Client: The target is the bacterial secondary thiamine-phosphate synthase enzyme.

Target sequence: MQTWSKTLTVATPGRGTTDISARVQAVVERSGVQQGLCNVFIHHTSASLIVCENADPQVREDLERFMARLIPDGDPILGHVDEGPDDMPSHVRSVLTATTLTFPVSRGRVPLGTWQGIYLWEHRRAGHGRKVTVTVQGETRMAR

Starting binder: GLEELAEEAMSLMDDPQDKEDLREALQEAEEEGYSDALTREIIENFIKFAITRKRFGASSKDR

Consultant: The structures and outcomes we discuss are computed by a structural model, so they are plausible but untested by measurement.

Client: True or false: compared with the starting binder, K48->E changes predicted binding very little.

Consultant: True. Lysine and glutamate both rest against target P13 from the binder's third helix, so charge seems to matter little beside this uncharged ring. The starting binder remains the running best.

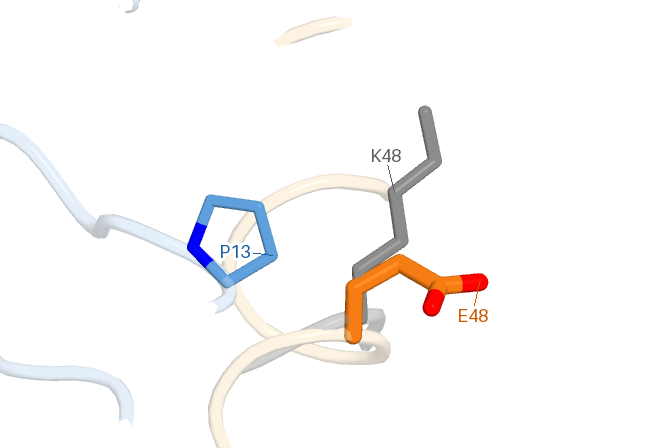
K48->E beside target P13, with the old side chain gray, the new one orange and the target blue. Throughout, dashed lines are the polar contacts of just the one model drawn; a bond that most other predictions lack is treated as absent in the text.

Client: How's predicted binding affected by F46->L?

Consultant: Very negatively. F46, in the third helix, lies against target A11, and with leucine the model cannot place the binder reliably. Both residues are hydrophobic, so the ring's size or flat shape probably matters. F46 stays.

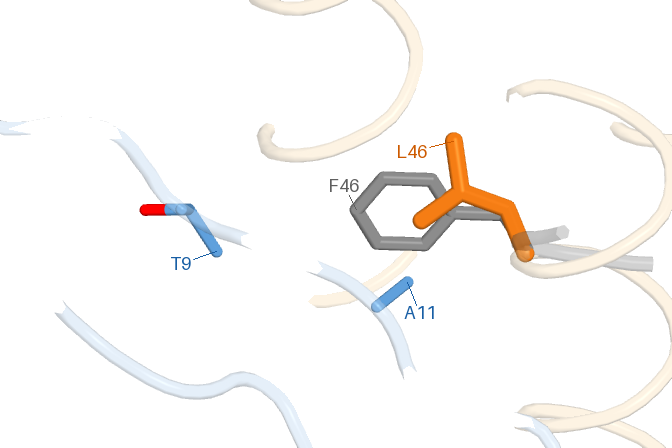
F46->L with target T9 and A11.

Client: What does G33->H do to the binder's expected affinity?

Consultant: Nothing meaningful. Neither residue keeps a lasting contact with the target from this loop position. Neighboring binder E32 gains a salt bridge to target R30, but to no evident benefit, and the swap is not kept.

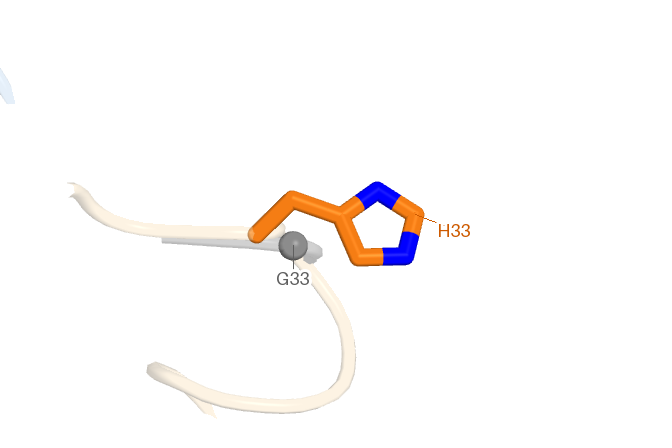
G33->H, with no target residue near enough to draw.

Client: Does the G33->N design outperform the running best in predicted binding?

Consultant: No, they perform alike. Asparagine also makes no persistent contact, which suggests that this position contributes little directly. Glycine stays.

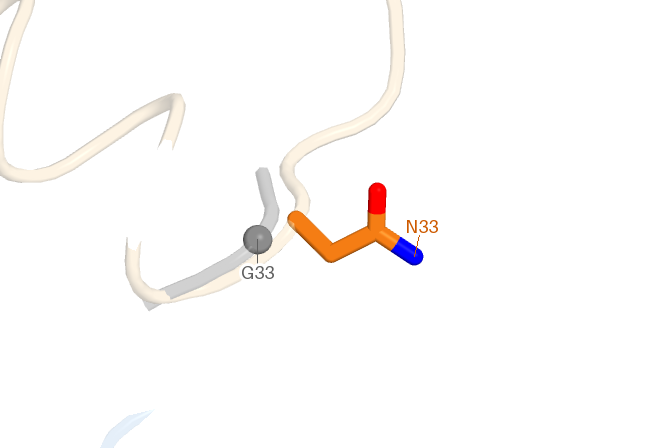
G33->N, with no target residue within drawing range.

Client: True or false: T52->I leaves modelled binding much like that of the running best.

Consultant: False; it deteriorates. From the third helix, T52 hydrogen-bonds to the backbone of target P13 and sits against P13 and A126. Isoleucine, larger and lacking a hydroxyl, keeps only the nonpolar contact with P13. Binder F56 also leaves target R125 and A126, and binder K61 loses its backbone hydrogen bond to target R124. We keep threonine.

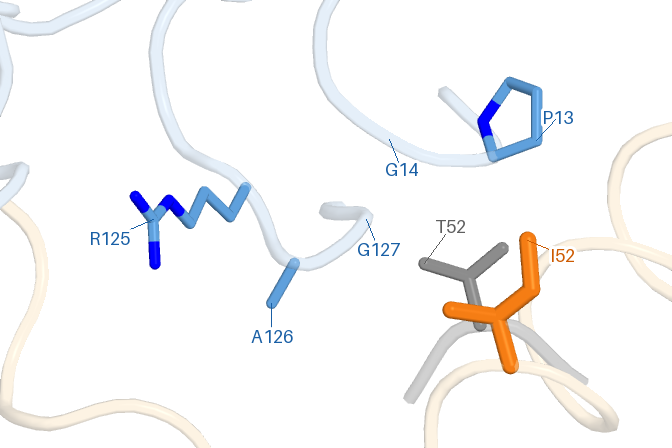
T52->I among target P13, G14, R125, A126 and G127.

Client: How does T52->S affect computed binding?

Consultant: Positively. Serine gives up the contact with target A126 but keeps the hydrogen bond to P13 and adds another to the backbone of G127. Binder F49 also settles against target A11, although binder E24 loses its hydrogen bond to target T9. Taken with the isoleucine result, this suggests that a small hydroxyl side chain fits best between these target loops. This design becomes the running best.

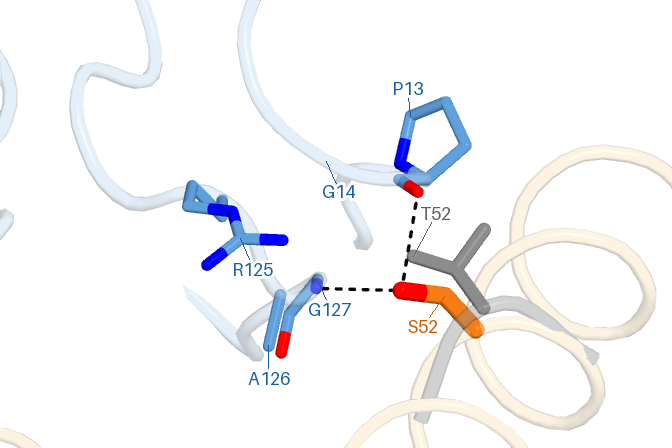
T52->S with target P13, A126 and G127 among the surrounding residues.

Client: What does Y34->W do to predicted affinity?

Consultant: Lowers it. Y34, in the loop between the binder's second and third helices, lies across R23 and A26 on a target helix. Tryptophan keeps only R23, and binder E24, E28 and E31 lose contacts with target K131, L8 and R30, respectively. The larger ring may push the second helix out of position. Tyrosine stays.

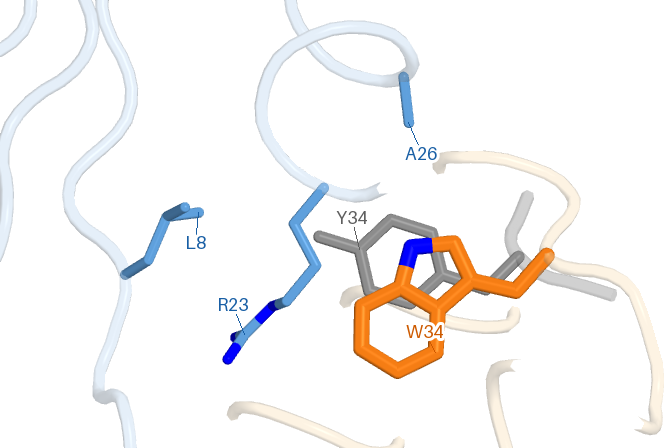
Y34->W near target L8, R23 and A26.

Client: Is the N45->S design expected to outperform the running best?

Consultant: No, they come out about even. In the running best, N45 on the third helix only grazes target A11 and T18, and serine still brushes A11. There appears to be little to lose by shortening it, and the swap is not carried forward.

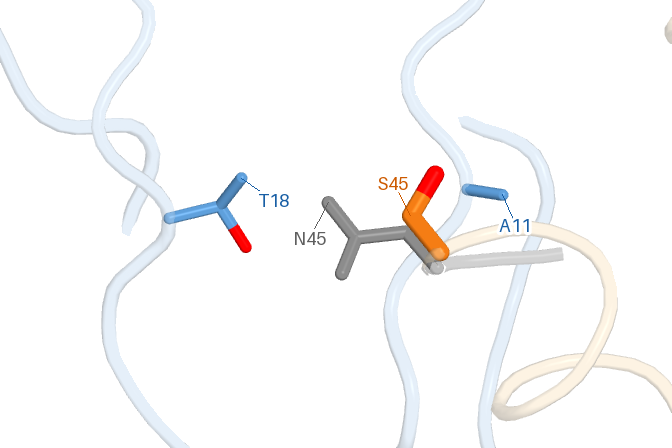
N45->S beside target A11 and T18.

Client: True or false: against the running best, S60->G makes little difference to predicted binding.

Consultant: True. S60, in the binder's tail, skims target R124, A126 and H128, while glycine skims only R124. Such faint contacts seem dispensable. The running best is unchanged.

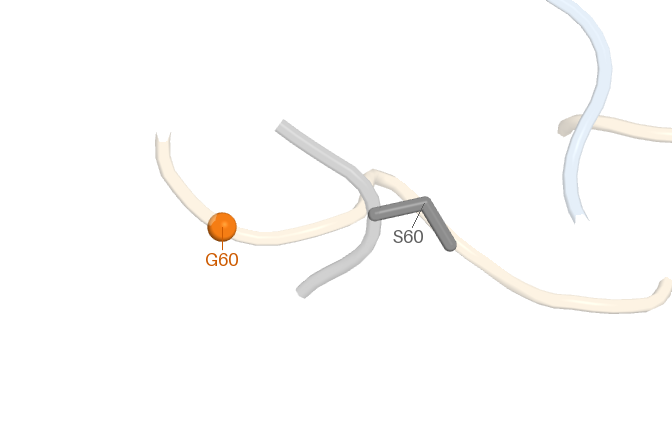
S60->G, with the old binder overlaid on the new pose and no target residue close enough to show.

Client: How's modelled binding affected by I42->Q?

Consultant: Negatively. Both residues lean on target R23 from the third helix, but polar glutamine is probably a poorer partner for the hydrocarbon stretch of arginine. Binder E24 regains its bond to target T9, while binder S52, K61 and R63 lose contacts with target P13, R124 and E83, respectively. Isoleucine stays.

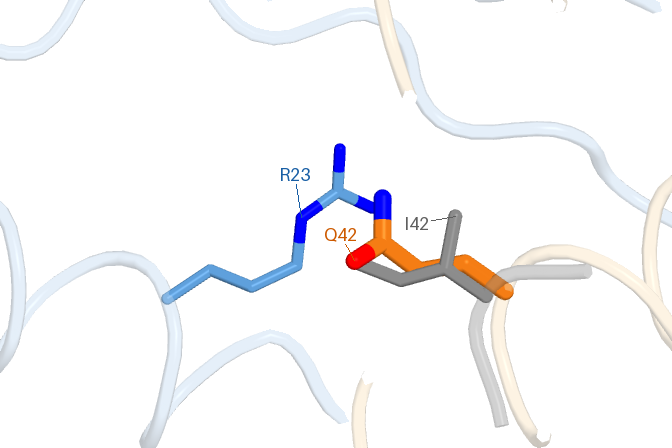
I42->Q against target R23.

Client: What does A25->G do to computed affinity?

Consultant: Nothing meaningful; it holds steady. A25, in the second helix, has only glancing contact with target T9 and R23, which glycine gives up. The hydrogen bond from binder E24 to target T9 returns without an overall gain, so we keep alanine.

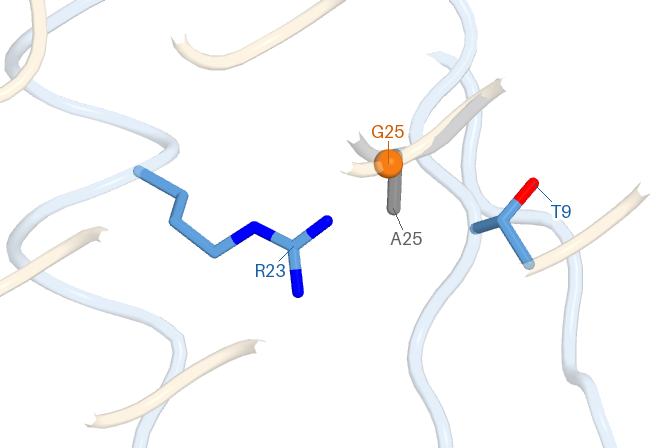
A25->G near target T9 and R23.

Client: Does the E28->Y design beat the running best in predicted binding?

Consultant: No, it underperforms. From the second helix, E28 lies along target K6 and L8 and forms a salt bridge with R23. Tyrosine retains only K6. Despite some new contacts elsewhere, binder E24 and E31 also lose their salt bridges to target K131 and K6. This positively charged patch seems to prefer an acid, and E28 stays.

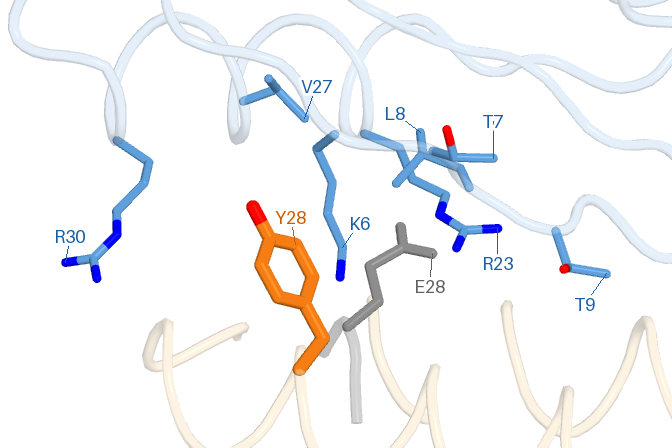
E28->Y with target K6, L8, R23 and their neighbors.

Client: True or false: D62->F has little effect on expected binding relative to the running best.

Consultant: False; it deteriorates. D62, in the tail, forms salt bridges with target R124 and R130, hydrogen-bonds to S46 and touches H128, though it sits near the like-charged D87. Phenylalanine finds no stable contact, and binder L38, S52 and K61 lose contacts too. A bulky ring may not fit this polar spot. The swap is dropped.

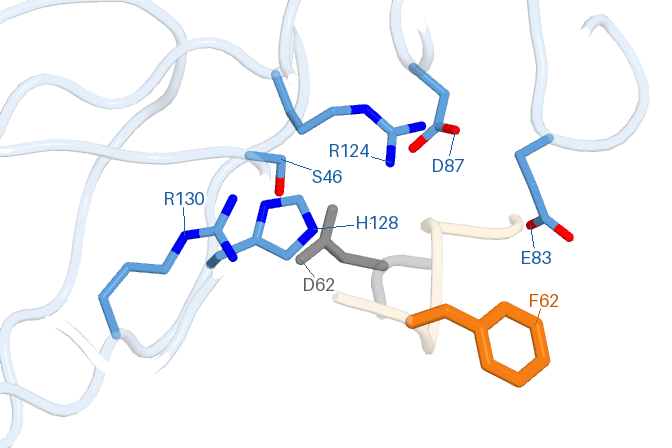
D62->F amid target S46, D87, R124, H128 and R130.

Client: How does predicted binding respond to Y34->E?

Consultant: It falls sharply. Where tyrosine covers target R23 and A26, glutamate merely brushes A22 and A26, making no salt bridge to R23. Binder E28 also loses target L8. Since tryptophan falls short too, the site seems to favor a ring of about tyrosine's size, and Y34 stays.

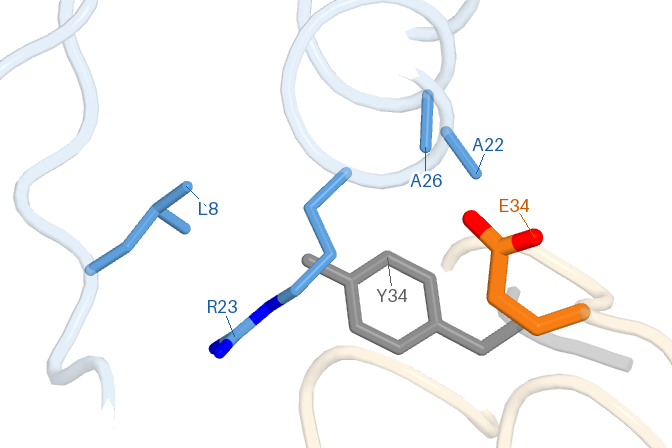
Y34->E near target L8, A22, R23 and A26.

Client: What does D21->W do to modelled affinity?

Consultant: Raises it. D21, in the second helix, touches target T9 and forms a salt bridge with K131. Tryptophan gives up the bridge but spreads across T9 and G129. Binder E24 now hydrogen-bonds to target T9, and binder E28 to its backbone. Covering these strands with a broad ring is probably worth more than the charge pair. This is the new running best, carrying S52 and W21.

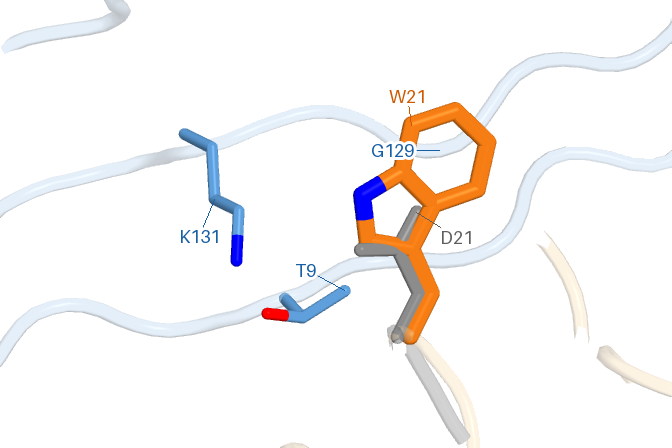
D21->W with target T9, G129 and K131.

Client: Is the D62->V design predicted to outperform the running best?

Consultant: No, they perform alike. Valine touches target H128 but loses aspartate's salt bridges and hydrogen bond, along with the like-charge encounter with target D87. Binder R63 gains backbone hydrogen bonds to target H44 and T45, which may compensate. The acid thus looks replaceable, and phenylalanine's trouble may be its bulk, though that swap was made without W21. D62 stays.

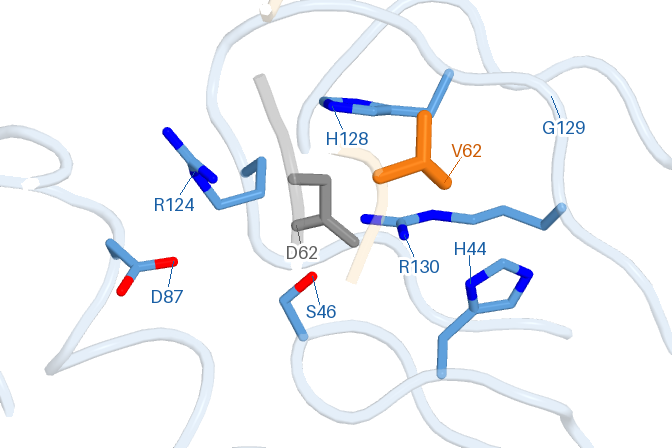
D62->V with target H44, S46, D87, R124, H128 and R130.

Client: True or false: compared with the running best, E28->R hardly changes predicted binding.

Consultant: False; it deteriorates badly, and the model finds no dependable placement for the binder. E28 touches target K6 and L8, bonds to the T9 backbone and pairs with R23. Arginine would bring positive charge close to K6 and R23, so repulsion is a likely cause. Glutamate stays.

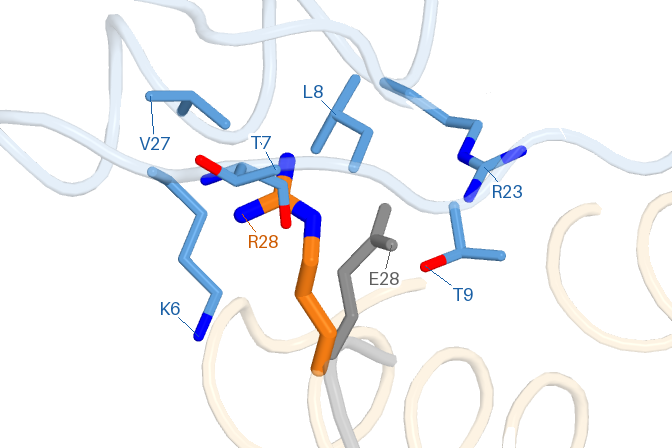
E28->R overlaid on the earlier design's pose, near target K6, L8, T9 and R23.

Client: How's computed binding affected by W21->S?

Consultant: Negatively. Serine scarcely reaches target T9 and loses G129, and binder E28's hydrogen bond to the T9 backbone disappears. This suggests that tryptophan helps through the surface it covers, rather than simply by removing aspartate's charge. W21 stays.

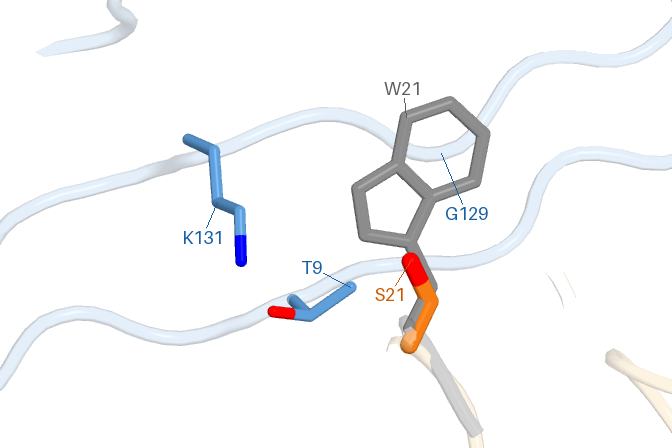
W21->S with target T9, G129 and K131.

Client: What does F49->M do to expected affinity?

Consultant: Raises it. From the third helix, methionine keeps phenylalanine's contacts with target A11, G127 and H128 and also reaches T12. Binder R53 now lies against target G127 and hydrogen-bonds to its backbone, though binder S52 and S60 lose contacts with target P13 and H128, respectively. A flexible side chain may follow this surface better than a rigid ring. The swap is kept.

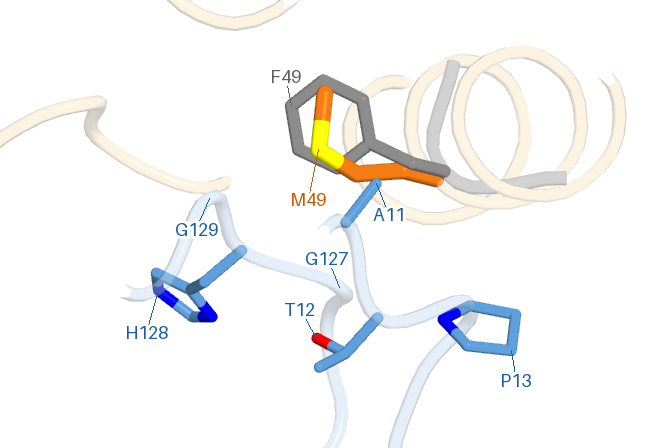
F49->M among target A11, T12, G127 and H128.

Client: Which design is best overall?

Consultant: The one combining T52->S, D21->W and F49->M. It is predicted to bind far better than the starting binder, and the model is confident in its interface.

Final binder: GLEELAEEAMSLMDDPQDKEWLREALQEAEEEGYSDALTREIIENFIKMAISRKRFGASSKDR

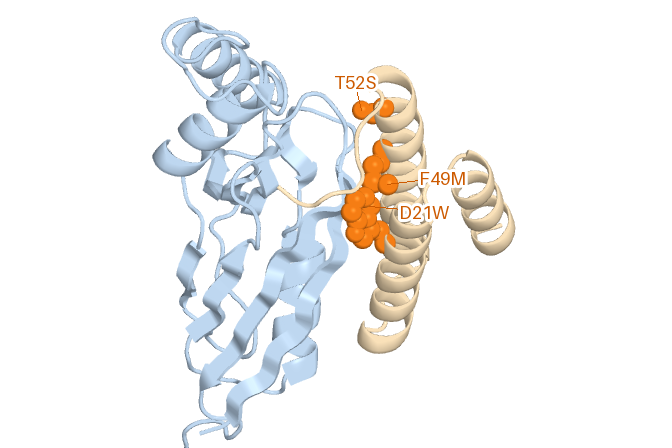
The final complex, with the target pale blue, the binder pale orange and the changed side chains as orange spheres.

Client: What does this target want from a binder?

Consultant: On the second helix, the predictions favor a broad ring at 21 over target T9 and G129, and glutamate at 28 facing target K6 and R23. Binder E24, E31 and E32 add salt bridges to target K131 and K6, though none of them is swapped here.

In the connecting loop and third helix, the predictions favor tyrosine at 34 and isoleucine at 42 against target R23, phenylalanine at 46 on target A11, and flexible methionine at 49. At 52 they favor serine, whose small hydroxyl side chain bonds to the backbones of target P13 and G127. Binder positions 25, 33, 45, 48 and 60 tolerate the swaps tried, and 62 accepts valine.

The predictions weigh most heavily against arginine at 28, glutamate at 34 and leucine at 46. They also disfavor serine at 21, glutamine at 42, and added bulk in the form of tyrosine at 28, tryptophan at 34, isoleucine at 52 or phenylalanine at 62.